Q: The target is a Holliday junction resolvase: MIQFTVYGEPVAQGRPKFSTAGGFVKAYDPAKSRDYKDYVRLAAAEHAPKSLLEGPVGMMLTVYRSIPKSFSKKKAAAAEAGEIRPTTKPDVDNYLKGVKDALKGVIWKDDSQVVEVFTQKKYSGRPRIEVKIKELS

The starting minibinder is: MSEEELEESELELEERNYKLKAKYLKKMNKLSKKIAKYLNRKSVRQLQSLYERAFDYADQNNFDGMKEVIKEVKEELKRLQ

Structure prediction before any mutation:
Amino acid sequence: MIQFTVYGEPVAQGRPKFSTAGGFVKAYDPAKSRDYKDYVRLAAAEHAPKSLLEGPVGMMLTVYRSIPKSFSKKKAAAAEAGEIRPTTKPDVDNYLKGVKDALKGVIWKDDSQVVEVFTQKKYSGRPRIEVKIKELS
Amino acid sequence: MSEEELEESELELEERNYKLKAKYLKKMNKLSKKIAKYLNRKSVRQLQSLYERAFDYADQNNFDGMKEVIKEVKEELKRLQ
Repeated sequence: MIQFTVYGEPVAQGRPKFSTAGGFVKAYDPAKSRDYKDYVRLAAAEHAPKSLLEGPVGMMLTVYRSIPKSFSKKKAAAAEAGEIRPTTKPDVDNYLKGVKDALKGVIWKDDSQVVEVFTQKKYSGRPRIEVKIKELS
Repeated sequence: MSEEELEESELELEERNYKLKAKYLKKMNKLSKKIAKYLNRKSVRQLQSLYERAFDYADQNNFDGMKEVIKEVKEELKRLQ
């Protein structure tokens, strides 16, 4: 079992946004997504196996987003307790895509090896991601 | 001081400690976002270690320690720019 934490505000994989109305494209910042993936990659390297994992792997990813400043004290406490969960973008699958991309070549050889996934978004006053990786038989 | 006044004082201290922890942790996260553009393997290791120290200080209600960590992150940001 490989487990590690990456501290700091999580950043999801950026996606280009397109609109057919008016013929313009909304900008996104791919450098922010790339910089976060590089951060995750560098942090994960401290926990990398001596050789890349072979065969099927299971992955757990928990995303802890910062609690919004607009939350009351009561709402913030409920959010920390997991009673209130983030229902705004970024989507949980975009967080997962960014982390999987970061771990390729650090933990496993190819993303196709990831055959099981459990991913969730939560709030915390200590924003971070928590990653667990298990070799499957 | 009455027992009721002592209990109210303890609750006020716990509230103050909670607010101070939140304040310093938010500042830490804001600075870490600024430093993200300049990260390399050494600075990432340093940043993860600084986060761990900040959390340890927060758990101890050691706000002088938390201030020192924030100072170290600011110094690292200046060095990397």

How does it sit on the target?

A: All structures and outcomes here are computed predictions, not measurements. The binder's second helix makes most of the contacts. Its Val44, Leu47 and Gln48, with Leu39 from the preceding loop, gather around target Tyr39, while its Tyr51, Glu52 and Phe55 lie against target Tyr7. Salt bridges to target Glu46 and Arg126 flank these patches.

Q: Binder Arg45 pairs with target Glu46, Glu52 touches target Tyr7, and Phe55 touches target Tyr7 and Arg126. Would a variant with Arg45 to Lys, Glu52 to Asp and Phe55 to Leu lose grip?

A: Yes, its predicted grip loosens greatly, and no reliable pose emerges. The charges are preserved, so side-chain shape and reach probably matter, though no single mutation can be blamed.

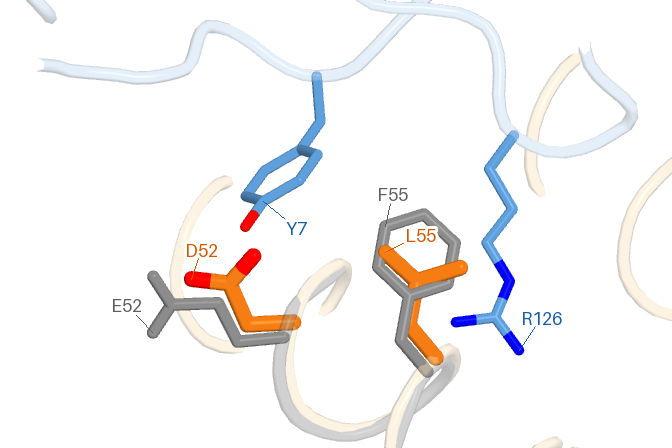
Phe55 to Leu and Glu52 to Asp are overlaid on the earlier pose near target Tyr7 and Arg126, with old side chains gray, new ones orange and target residues blue. Here and below, any dashes link polar atoms that lie close in one sampled model; the text follows the consensus of the predictions, so the two can differ.

Q: Binder Asn29 grazes target Gly8, Glu9 and Pro127. Should we expect Asn29 to Arg to improve the design?

A: No, expect a steep decline. The binder has no convincing placement, perhaps because arginine is too long for this spot.

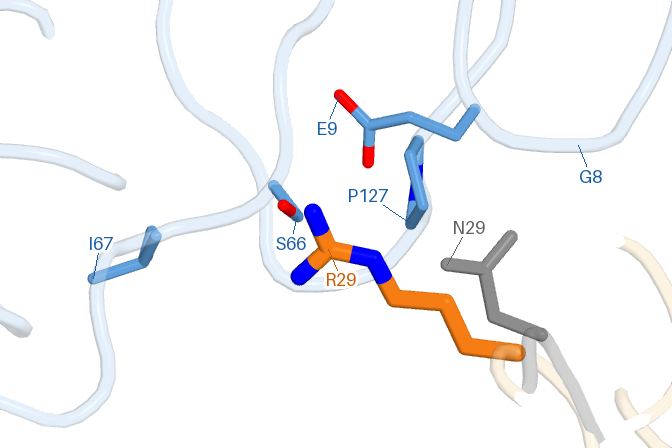
Asn29 to Arg is overlaid on the earlier pose near target Gly8, Glu9 and Pro127.

Q: Does Phe55 to Tyr, at the ring resting on target Tyr7 and Arg126, improve binding?

A: Yes, predicted binding improves greatly, and this variant becomes the incumbent, the design that further mutations build on. The ring keeps its partners, adds target Pro127, and hydrogen-bonds to the backbone of target Gly8 and Pro127. The added hydroxyl probably anchors a ring that already fits. Elsewhere, binder Glu14, Tyr18 and Ala22 gain contacts.

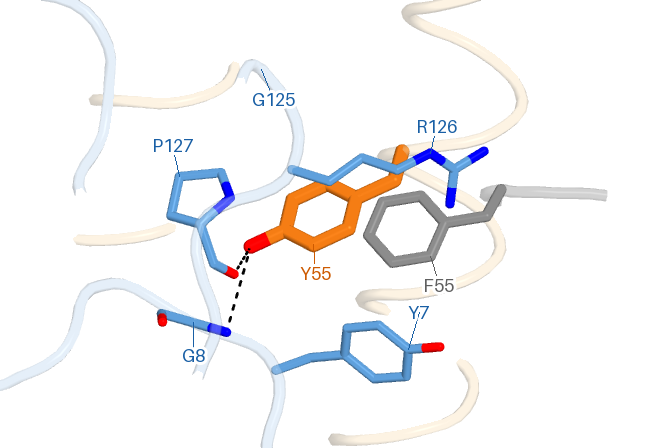
Phe55 to Tyr is shown with target Tyr7, Gly8, Arg126 and Pro127.

Q: Binder Tyr51 lies against target Tyr7 and Gly8. Does Tyr51 to Met retain less affinity than the incumbent?

A: Yes, it is predicted to retain less. Methionine touches the same residues, but binder Tyr18, Ala22 and Asn29 lose contacts, suggesting that the ring helps seat the first helix in this design.

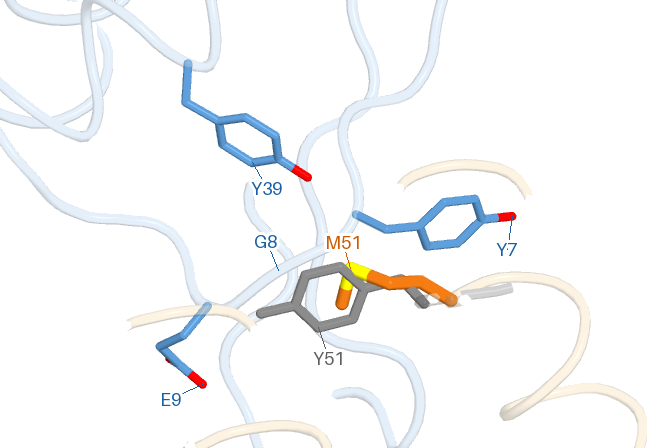
Tyr51 to Met is shown with target Tyr7 and Gly8.

Q: Is Tyr51 to Ser, at that same contact, predicted to be the better binder?

A: No, it is predicted to be far worse. Serine touches target Tyr7 but not Gly8, and binder Glu14 and Tyr18 lose contacts. It is probably too small to fill the space.

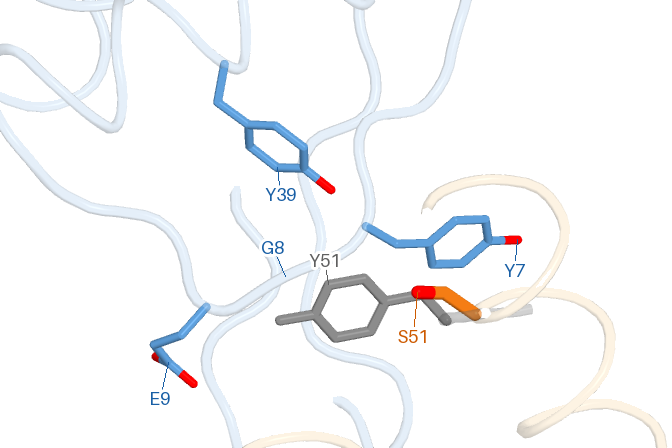
Tyr51 to Ser is shown with target Tyr7 and Gly8.

Q: Asn40, in the binder's loop, only brushes target Leu42. Is Asn40 to Val bad news for binding?

A: Yes, the prediction is bad news. Valine brushes the same residue, so the contacts do not explain the decline.

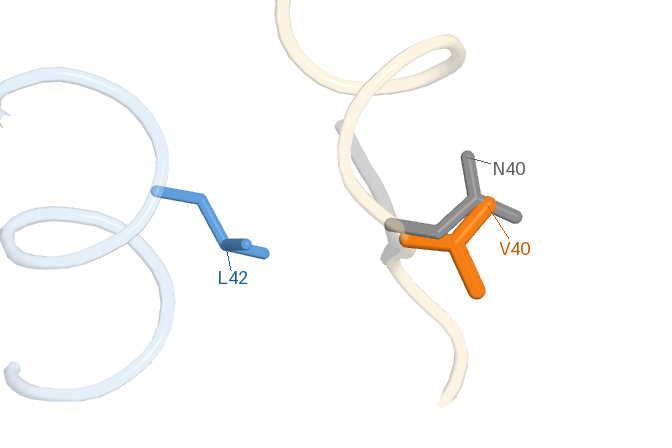
Asn40 to Val is shown beside target Leu42.

Q: Binder Arg45 and Asp59 pair with target Glu46 and Arg126, and Tyr55 bonds to the target backbone. Would Arg45 to Glu, Tyr55 to His and Asp59 to Asn together loosen the grip?

A: Yes, the modelled grip loosens sharply, leaving no dependable pose. Each could contribute: glutamate would face another acid, histidine lacks tyrosine's reach, and asparagine has no charge for a salt bridge.

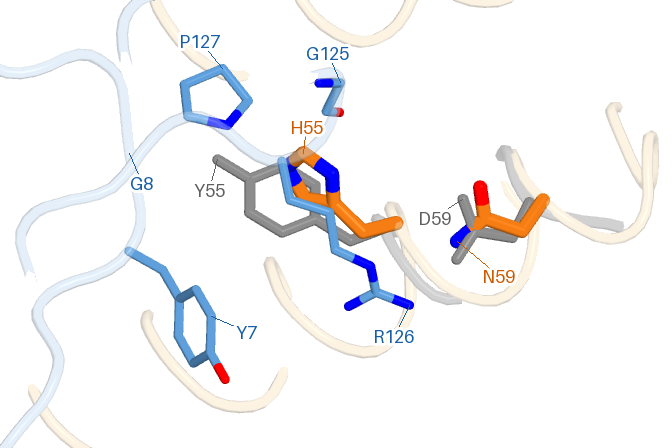
Tyr55 to His and Asp59 to Asn are overlaid on the earlier pose near target Tyr7 and Arg126.

Q: Binder Tyr18 hydrogen-bonds to the backbone of target Pro68 and touches target Ala76. Should we expect improvement from Tyr18 to Met?

A: No, expect a decline. Methionine rests on target Lys73 instead, and other first-helix contacts disappear. Losing the hydroxyl's bond is a plausible cause.

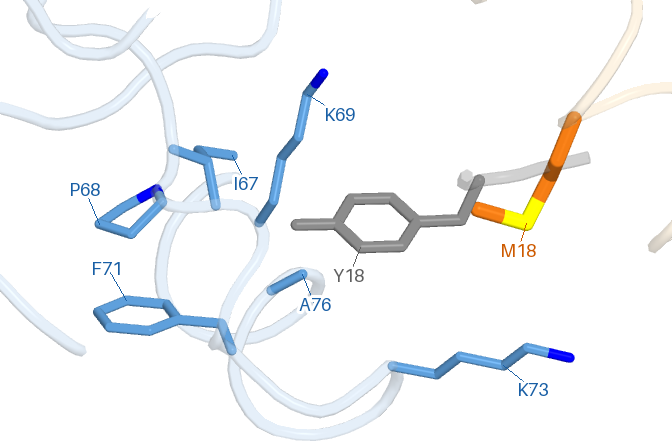
Tyr18 to Met is shown with target Pro68, Lys73 and Ala76.

Q: Binder Tyr55 sits among target Tyr7, Arg126 and Pro127, bonded to the backbone. Does Tyr55 to Gln improve binding?

A: No, predicted binding is much worse, with no trustworthy pose. Glutamine can form hydrogen bonds, but this site apparently needs a broad ring too.

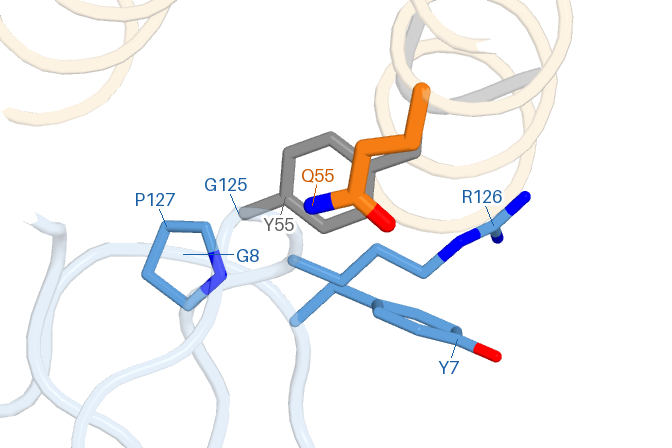
Tyr55 to Gln is overlaid on the earlier pose near target Tyr7, Arg126 and Pro127.

Q: Binder Ala36, in the first helix, scarcely reaches target Asp35. Does Ala36 to Gln retain less affinity than the incumbent?

A: No, it is predicted to hold more, and it becomes the incumbent. Glutamine lies against target Tyr39, probably extending the packing around that ring across a gap alanine cannot span. Binder Tyr18 also shifts its backbone bond from target Pro68 to Phe71.

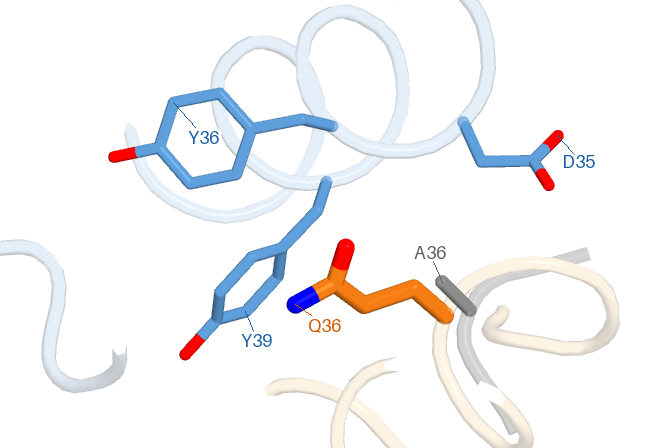
Ala36 to Gln is shown with target Asp35, Tyr36 and Tyr39.

Q: The binder's Leu39 also touches the target's Tyr39. Is Leu39 to Phe predicted to bind better?

A: No, far worse. Phenylalanine reaches target Asp38 and Leu42 as well, but binder Glu14 and Tyr18 lose distant contacts. The bulkier ring may shift the whole binder, so extra local contact need not mean a better fit.

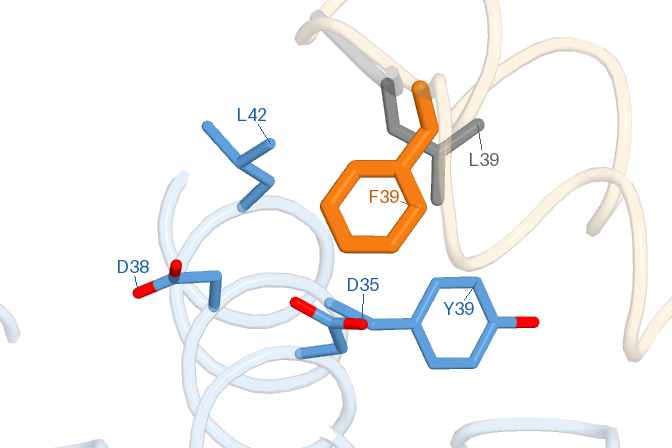
Leu39 to Phe is shown with target Asp38, Tyr39 and Leu42.

Q: Binder Glu14 and Arg45 form salt bridges with target Lys73 and Glu46, while Leu25 skims target Gly125. Is combining Glu14 to Met, Leu25 to Tyr and Arg45 to Met bad news?

A: Yes, computed binding is worse. Tyr25 meets target Gly125 and hydrogen-bonds to target Arg126, but Met14 finds no stable partner and Met45 merely touches target Glu46. The lost salt bridges may outweigh any gain, though the effects cannot be separated.

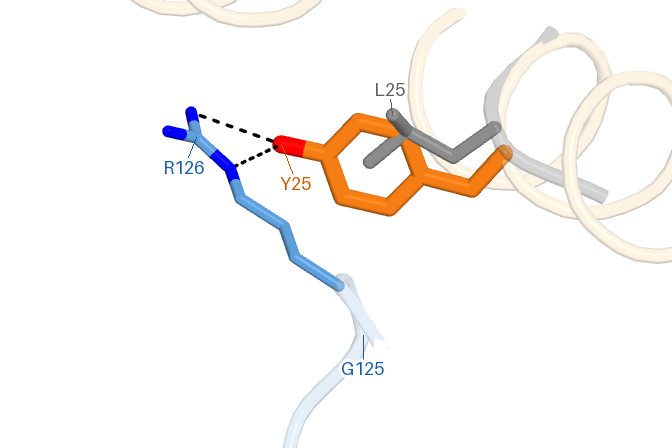
Leu25 to Tyr is shown near target Gly125 and Arg126, with the old binder overlaid on the new pose.

Q: With Gln36 in place, binder Tyr51 still touches target Tyr7 and Gly8. Would Tyr51 to Met lose grip here?

A: Yes, its predicted grip loosens. Methionine keeps only target Tyr7, and binder Glu14 and Tyr18 lose contacts, again suggesting an effect on how the first helix sits.

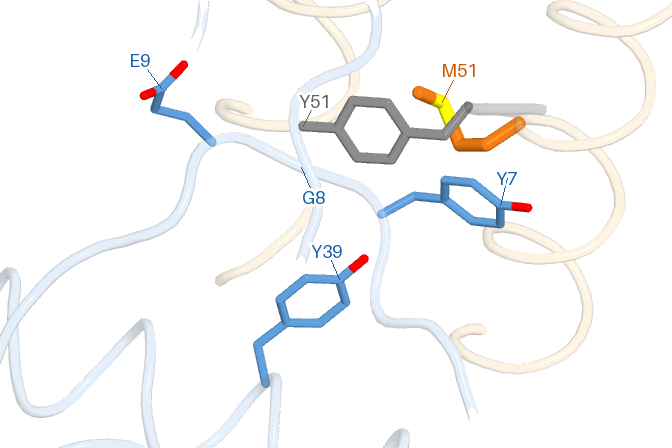
Tyr51 to Met is shown with target Tyr7, Gly8 and Tyr39.

Q: Binder Tyr18 contacts target Phe71, Ser72, Lys73 and Ala76. Binder Lys26 lies near target Lys69, and Lys33 against target Lys32. Should we expect improvement from Tyr18 to Met, Lys26 to Gly and Lys33 to Phe together?

A: Yes, improvement is expected, and this variant becomes the incumbent. Met18 touches target Lys73, Gly26 has no lasting contact, and Phe33 spreads over target Glu9, Val11 and Lys32. Relief of lysine-to-lysine repulsion and the new ring packing may both help, but no mutation earns sole credit. Met18, unfavorable alone earlier, may simply be carried along.

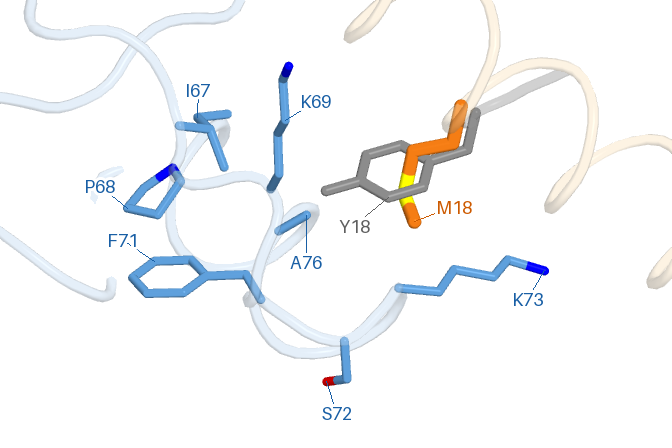
Tyr18 to Met is shown with target Phe71, Lys73 and Ala76.

Q: In this incumbent, does Tyr51 to Met, beside target Tyr7 and Gly8, improve binding?

A: No, it is predicted to be roughly neutral, so tyrosine stays. Methionine touches only target Tyr7, but nothing is lost elsewhere. The altered first helix may depend less on this ring.

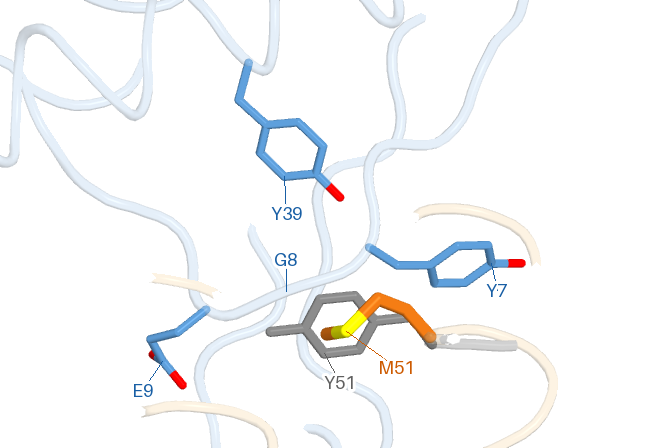
Tyr51 to Met is shown with target Tyr7, Gly8 and Glu9.

Q: Binder Asn29 makes only glancing contact with target Gly8 and Glu9. Does Asn29 to Gln retain less affinity?

A: No, computed affinity is about the same, and the incumbent stands. Glutamine hydrogen-bonds to the backbone of target Glu9, while binder Glu14 loses its packing against target Lys73. The gain and loss may cancel.

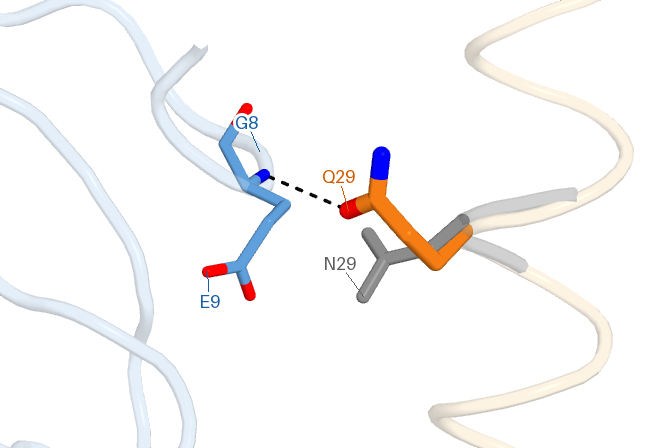
Asn29 to Gln is shown with target Gly8 and Glu9.

Q: Is Tyr51 to His, changing the ring against target Tyr7 and Gly8, predicted to be the better binder?

A: No, it is predicted to be comparable, and it is not kept. Histidine preserves both contacts, although binder Tyr55 loses its backbone bond to target Arg126. A smaller ring seems sufficient here.

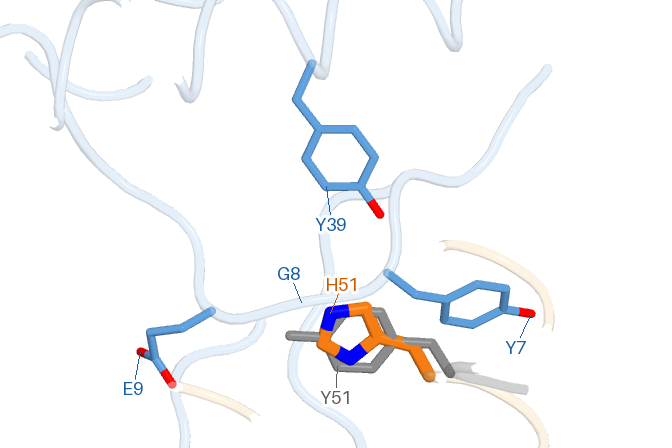
Tyr51 to His is shown with target Tyr7 and Gly8.

Q: Binder Phe33 covers target Glu9, Val11 and Lys32. Is Phe33 to Asp bad news for binding?

A: Yes, predicted binding falls steeply. Aspartate bonds to the backbone of target Glu9 but gives up the ring's packing, and binder Glu14 and Met18 leave target Lys73. A short acid probably suits this partly nonpolar patch poorly.

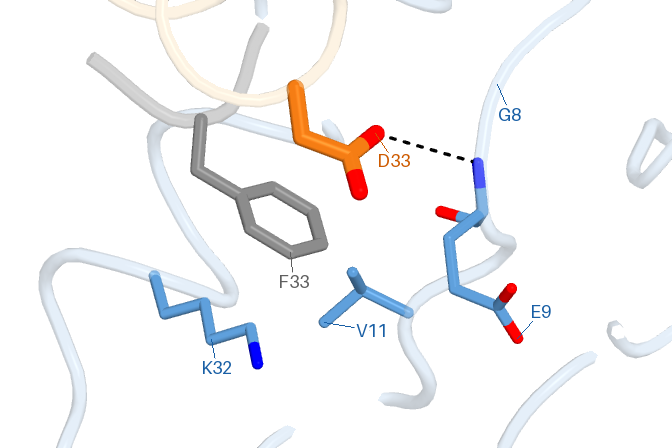
Phe33 to Asp is shown with target Glu9, Val11 and Lys32.

Q: Binder Phe33 covers that patch, Asn29 grazes target Gly8 and Glu9, and Asn40 brushes target Leu42. Would Asn29 to Asp, Phe33 to Met and Asn40 to Glu together lose grip?

A: Yes, the predicted grip loosens greatly. Asp29 puts negative charge beside target Glu9, Met33 touches only target Lys32, and Glu40 still hardly reaches target Leu42. Binder Glu52 also loses its hydrogen bond to target Tyr7. Repulsion and reduced packing are likely causes, in unknown proportion.

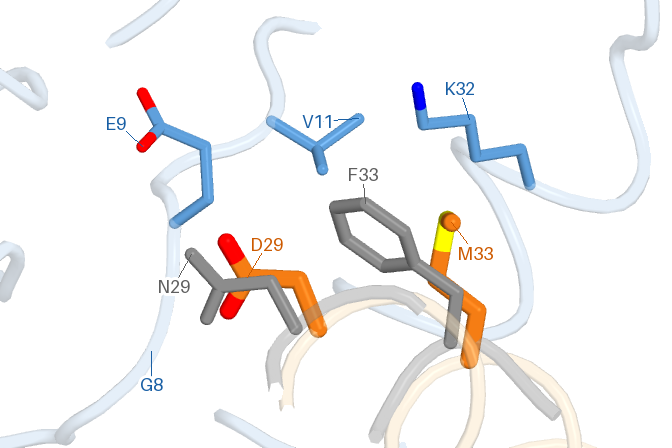
Phe33 to Met and Asn29 to Asp are shown with target Glu9, Val11 and Lys32.

Q: Which design is best overall?

A: The one carrying Phe55 to Tyr, Ala36 to Gln, Tyr18 to Met, Lys26 to Gly and Lys33 to Phe. It is predicted to bind far better than the start, with a confidently modelled interface.

Its sequence is: MSEEELEESELELEERNMKLKAKYLGKMNKLSFKIQKYLNRKSVRQLQSLYERAYDYADQNNFDGMKEVIKEVKEELKRLQ

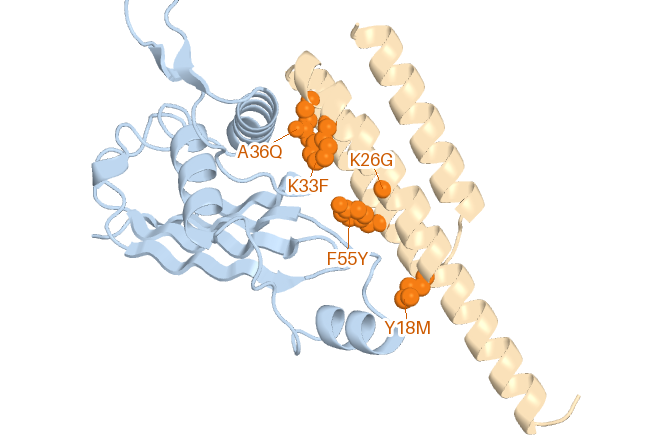
The final complex shows the target in pale blue and the binder in pale orange, with side chains that differ from the start as orange spheres.

Q: What does this target want from a binder?

A: The predictions most clearly favor tyrosine at binder position 55, with its ring against target Tyr7 and Arg126 and its hydroxyl reaching the backbone of target Gly8 and Pro127. Nearby, binder position 51 appears to need bulk. Tyrosine serves throughout, while methionine and histidine match it in the final background.

Around target Tyr39, the favored design places aliphatic Leu39, Val44 and Leu47, alongside Gln36 for reach and Gln48 for hydrogen bonding. Its Phe33 supplies a broad nonpolar face over target Glu9, Val11 and Lys32. At the edges, charges are complementary: binder Glu14 meets target Lys73, binder Arg45 meets target Glu46, and binder Asp56 and Asp59 meet target Arg126, though no variant isolates these pairs.

In the binder, the predictions disfavor arginine at 29, aspartate at 33, phenylalanine at 39, valine at 40, serine at 51 and glutamine at 55. They also suggest keeping like charges apart, and avoiding local gains that cost the first helix its contacts around target Lys73.